# Nanobody variants against an Actinomycetota heme-binding protein

Target, a heme-binding protein from Actinomycetota: MEIDLALALDMVEAAKRKAVEIGVPMSIAVLDAGANLLAFNRMDGAELAGPNLAVDKAYTSVTNRIATGELRERIAPDGDLPGMNANGSGRYIAFAGGIPCWDGDSVVGAIGVSGGSWDDDQVCALAAIDVFSKACN

Starting nanobody, numbered sequentially along the chain: EVQLVESGGGLVQAGGSLRLFCAASGFTVSSSDMAWLRQAPGKRREWVALILPKGNTLYAKSVKDRFTISRDNAKNTVSLQMNSLKPEDTAIYFCAKLGYGAYLRPSSWGQGTQVTVSS

All structures and binding effects here are computed predictions, not laboratory measurements.

## Round 1: K54R

Binder K54, in CDR2, rests against target D119 and hydrogen-bonds to it through the backbone. The predicted effect of K54R on binding is about neutral, so the starting design remains the incumbent. R54 makes the same contacts, and probably substitutes well because it keeps a long, positive side chain beside an acidic part of the target.

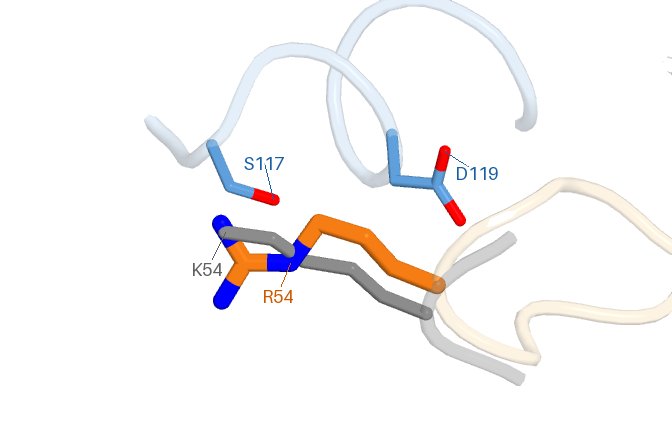
K54R, with the old side chain in gray, the new one in orange, and target S117 and D119 in blue. Only one of the repeated predictions is pictured each time, with dashes for its possible hydrogen bonds; the description keeps to bonds found in a majority of the models.

## Round 2: L52Y

Binder L52, also in CDR2, lies against D119, Q122 and V123 on a target helix. Per the model, L52Y probably lowers affinity sharply, and leucine stays. The variant cannot be placed reliably on the target. A rigid aromatic ring may be too bulky for this space.

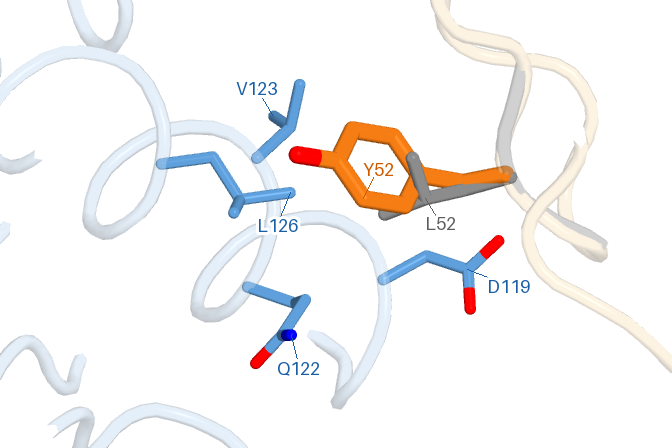
L52Y laid onto the earlier design's pose, with target D119, Q122, V123 and L126.

## Round 3: L52V

This mutation shortens the same leucine, which touches target D119, Q122 and V123. L52V leaves the binder's predicted hold far looser than the incumbent's and is dropped. No dependable binding geometry emerges. Valine is hydrophobic too, but it branches close to the backbone and may not reach the helix.

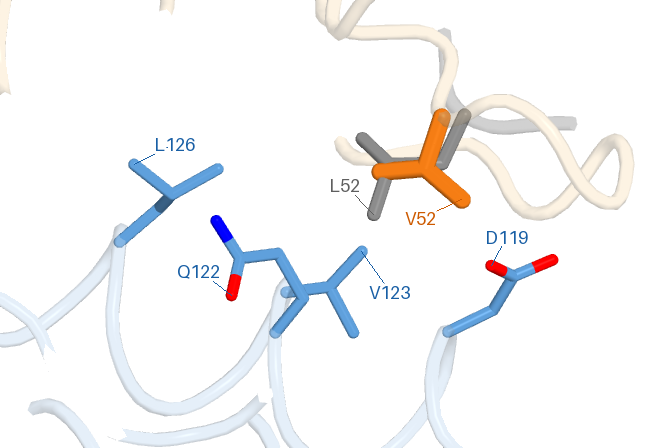
L52V beside target D119, Q122, V123 and L126.

## Round 4: K54E

K54E reverses the charge of the binder lysine that leans on target D119. With it, the binder is predicted to hold the target much less firmly, so the incumbent stands. The new contacts are uncertain, but repulsion between glutamate and target D119 and D120 is a plausible contributor, along with the loss of the positive charge.

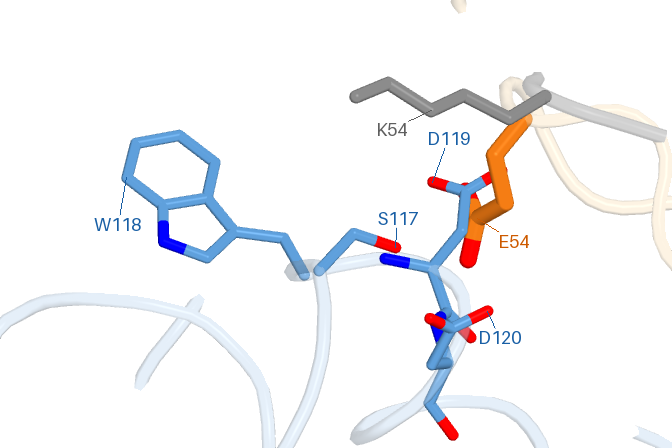
K54E laid onto the earlier design's pose, with target S117, W118, D119 and D120.

## Round 5: L50W

Binder L50, in CDR2, makes a hydrophobic contact with target L126. The computed effect of L50W on binding is detrimental, and L50 is retained. The model settles on no clear arrangement for the complex. Tryptophan's large ring system may crowd a spot that leucine fits.

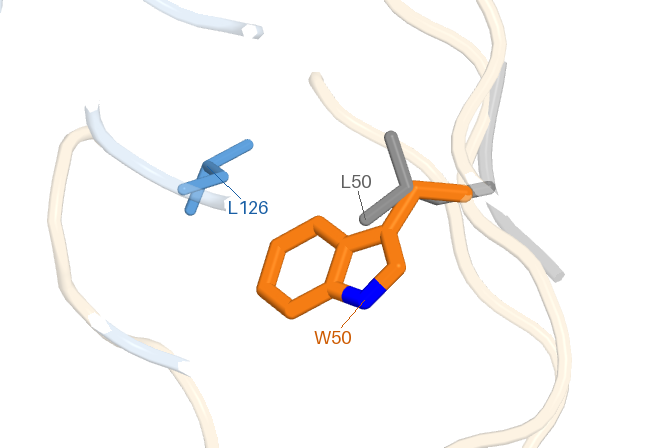
L50W next to target L126.

## Round 6: L58E

Binder L58, in CDR2, nestles against target K18, L126 and A127. According to the model, L58E probably reduces affinity greatly, and it is set aside. The position of E58 is unresolved. Although target K18 offers an opposite charge, burying a carboxylate against L126 and A127 likely costs more than such a pairing could return.

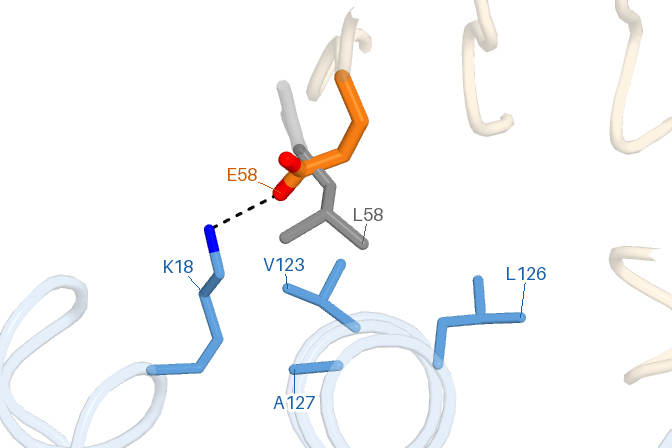
L58E among target K18, V123, L126 and A127.

## Round 7: K54N

K54N puts a short, neutral amide in place of the binder lysine touching target D119. It leaves the modelled grip much looser than the incumbent's, so lysine stays. There is no trustworthy structure to inspect. Since arginine is tolerated while asparagine and glutamate are not, the position seems to need a long, positive side chain, and merely avoiding a negative one is not enough.

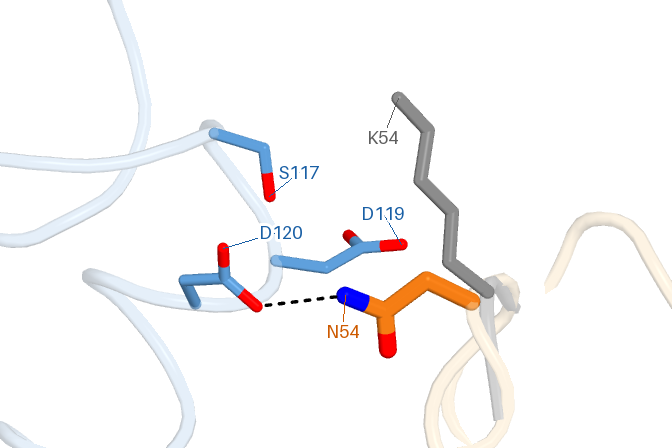
K54N near target S117, D119 and D120.

## Round 8: D33I

Binder D33, in CDR1, only grazes target Q122. With D33I, the binder is predicted to hold the target far more firmly, and this variant becomes the incumbent.

I33 also just brushes Q122, so its own contacts do not explain the gain. Elsewhere, binder Y100 gains a backbone hydrogen bond to target Q122 and gives up its hydrogen bond and packing with target E73, while binder R105 leaves target W102. Removing a negative charge near an acidic target surface may help, as may a resettling of CDR3.

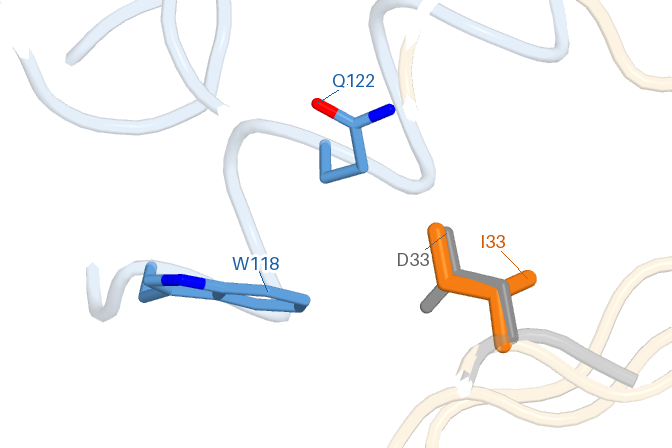
D33I with target W118 and Q122.

## Round 9: N56Y

Binder N56, in CDR2, sits against target D119 and V123 and hydrogen-bonds to D120. The predicted effect of N56Y is strongly detrimental, and the D33I design stays the incumbent. Y56 keeps those contacts and also reaches target I22, but binder L58 loses touch with target K18. The ring may disturb neighboring packing, so added contact need not mean a better fit.

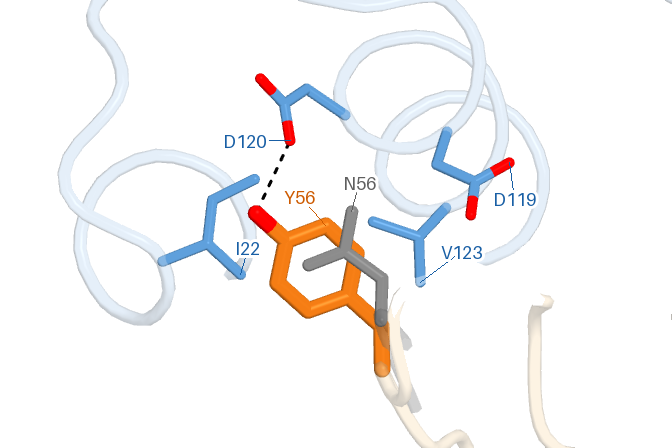
N56Y with target I22, D119, D120 and V123.

## Round 10: Y103L

Binder Y103, in CDR3, leans on target L126 and hydrogen-bonds to the backbone of D130. Per the model, Y103L probably boosts affinity, and it joins D33I in the incumbent. L103 forgoes the hydrogen bond and lies against target L126, I129 and D130. A compact aliphatic side chain appears to match this largely hydrophobic stretch of helix better.

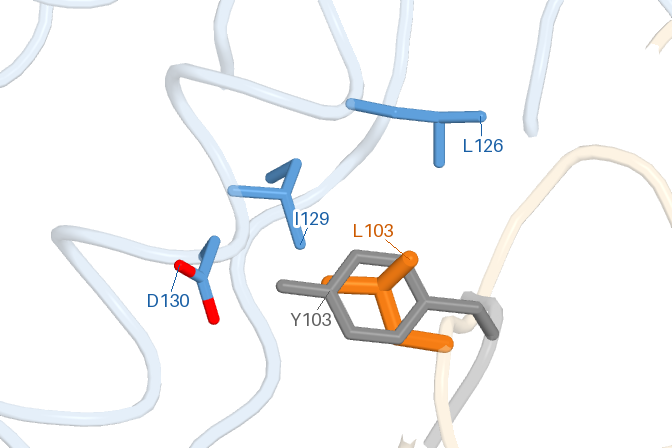
Y103L beside target L126, I129 and D130.

## Round 11: G101F

Binder G101, in CDR3, makes only glancing contact with target A67, I99 and P100. G101F leaves the expected hold far looser than the incumbent's and is not kept. The variant has no well-defined placement. There may be no room for a ring, or the loop may need a backbone shape that favors glycine.

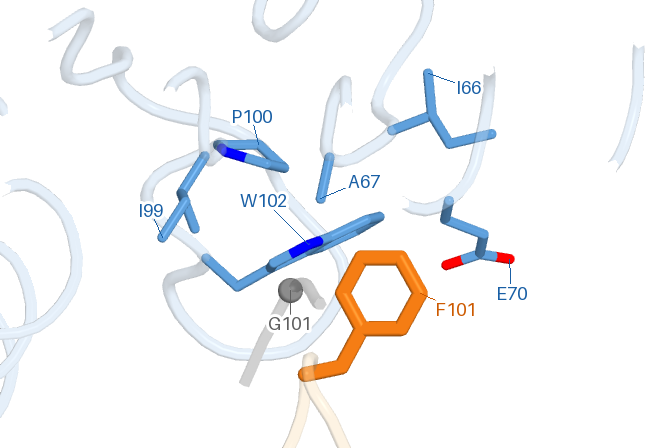
G101F with target I66, A67, E70, I99, P100 and W102.

## Round 12: N56Y

N56Y is now made in the design carrying L103, where binder N56 hydrogen-bonds to target D119 and D120 and rests on D119 and V123. With tyrosine, the modelled binder holds the target much less firmly, and the incumbent is unchanged.

Y56 touches target I22, D119, D120 and V123, keeping the hydrogen bond to D120 but not to D119. Binder K54 gains a hydrogen bond to target S117, and binder Y100 and R105 meet target E70 and W102, respectively. However, binder L58 parts from target K18, and binder K64 loses its salt bridge to target E21. The ring may push this side of the binder away from the helix bearing K18 and E21.

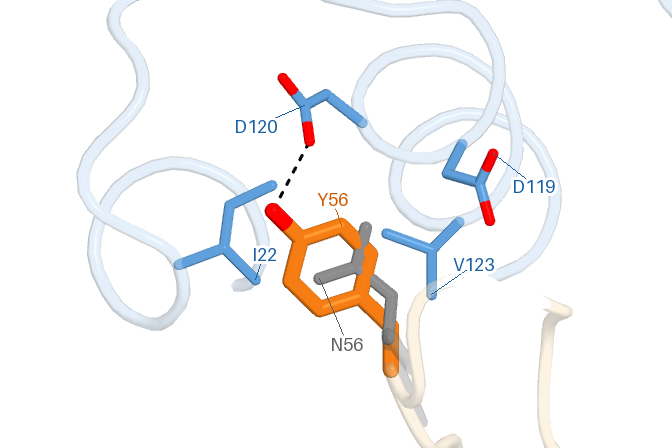
N56Y alongside target I22, D119, D120 and V123.

## Round 13: N56T

Threonine replaces the same asparagine, which bonds to target D119 and D120 and touches V123. The computed effect of N56T is highly unfavorable, so N56 remains. T56 retains only the V123 contact, and binder P53 and Y100 both come away from target W118. Threonine's hydroxyl probably cannot reach the aspartates as the amide does.

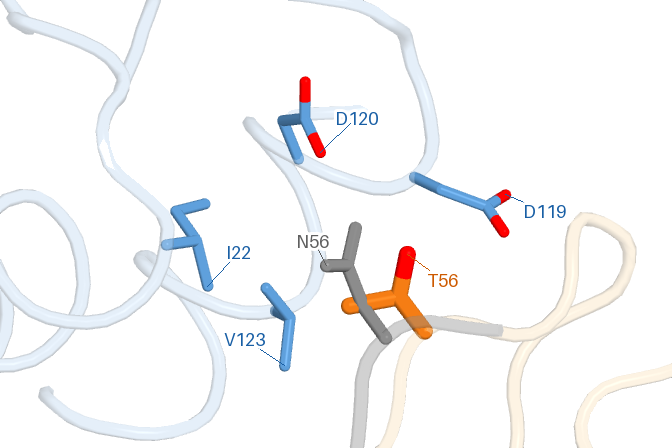
N56T with target I22, D119, D120 and V123.

## Round 14: R105G

Binder R105, in CDR3, has no persistent contact with the target in the incumbent. The model indicates that R105G probably lowers affinity substantially, and arginine is kept. G105 makes no lasting contact either, so contacts do not explain the result. Glycine may loosen the loop, or the lost charge may have attracted the acidic target from a distance.

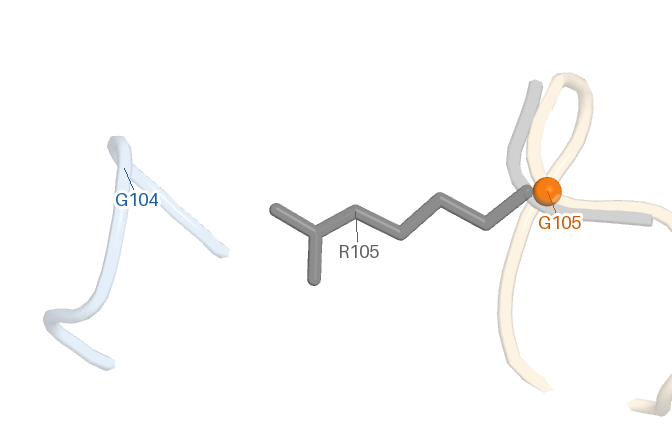
R105G with target G104.

## Round 15: A102G

Binder A102, in CDR3, does not consistently touch the target. A102G leaves the predicted hold tighter than the incumbent's and is carried forward with D33I and Y103L. G102 skims target I99 and L126, and binder K54 now also rests on target D120. Removing the methyl group may let the loop settle closer.

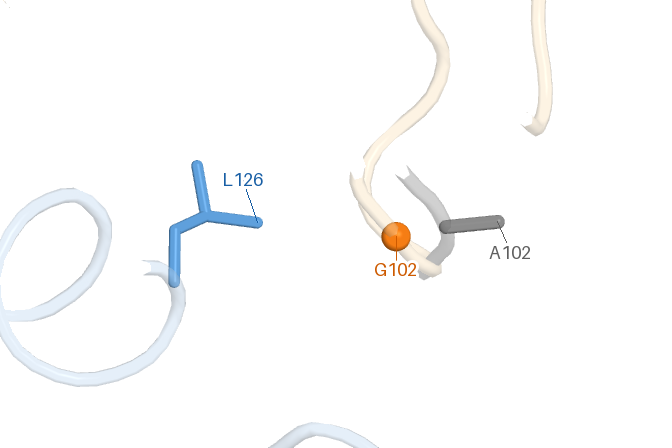
A102G near target L126.

## Round 16: N56T

In the new incumbent, binder N56 hydrogen-bonds to target D119 and D120 and lies against V123. With N56T, the binder is expected to hold the target less firmly, and the mutation is dropped. T56 again keeps only V123, and binder K54 loses its contact with target D120. Binder Y100 gains packing against target Q122, which apparently does not make up for the missing hydrogen bonds.

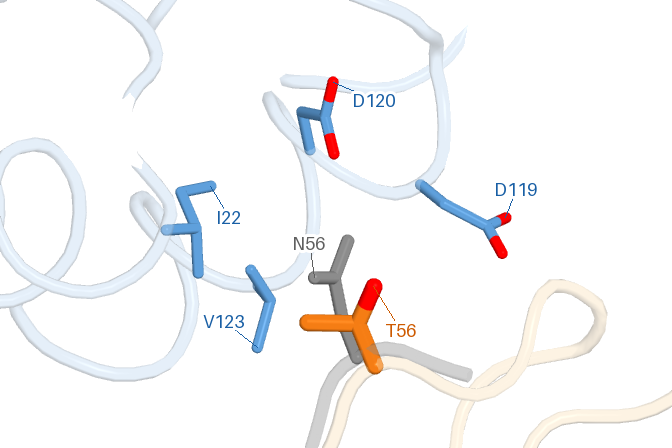
N56T alongside target I22, D119, D120 and V123.

## Round 17: L52M

Methionine replaces the binder leucine lying against target D119, Q122 and V123. The predicted effect of L52M is roughly neutral, so the incumbent stands. M52 keeps these contacts and adds target W118, while binder L50 slips off target L126. Methionine probably supplies the reach that valine lacks without tyrosine's rigid bulk.

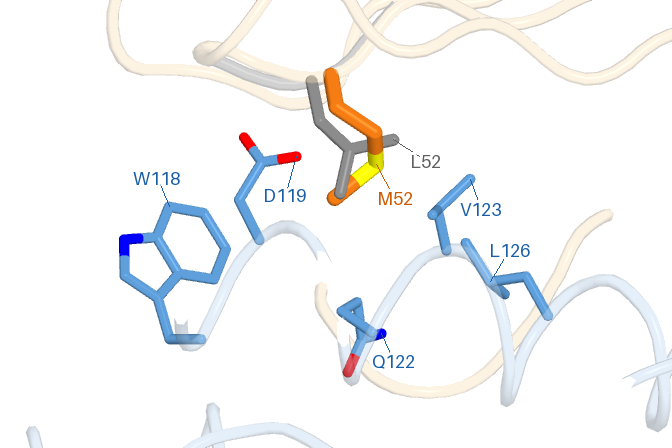
L52M with target W118, D119, Q122, V123 and L126.

## The final design and what the predictions favor

The best design carries D33I, A102G and Y103L. It ranks far above the start in predicted binding, and its interface is modelled with confidence.

Final nanobody: EVQLVESGGGLVQAGGSLRLFCAASGFTVSSSIMAWLRQAPGKRREWVALILPKGNTLYAKSVKDRFTISRDNAKNTVSLQMNSLKPEDTAIYFCAKLGYGGLLRPSSWGQGTQVTVSS

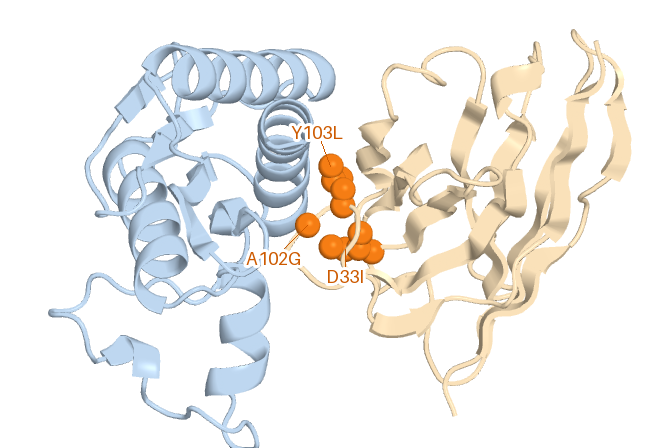
The whole final complex, with the target in pale blue, the binder in pale orange, and side chains that differ from the start as orange spheres.

The predictions favor a binder that follows the chemistry of the target helix from W118 to D130. At its acidic beginning, they favor lysine or arginine at binder position 54, where the final lysine forms a salt bridge with target D120. They also favor asparagine at 56, which hydrogen-bonds to target D119 and D120. Along the hydrophobic face of target V123, L126, A127 and I129, leucine suits binder positions 50, 52, 58 and 103, with methionine tolerated at 52.

Other binder residues support the modelled interface but are not varied. W47 hydrogen-bonds to target D130, P53 rests on target W118, the T57 backbone bonds to target K18, and K64 pairs with target E21. Binder Y100 lies against target G69, A96 and W118 and makes a backbone hydrogen bond to Q122.

Binder positions with little direct contact matter too: the predictions prefer isoleucine to aspartate at 33, glycine at 101 and 102, and arginine at 105, which touches target W102 in the final complex. They disfavor aromatic bulk at 50, 52, 56 and 101, acidic side chains at 33, 54 and 58, and short replacements that give up reach, hydrogen bonds or positive charge at 52, 54, 56 and 105.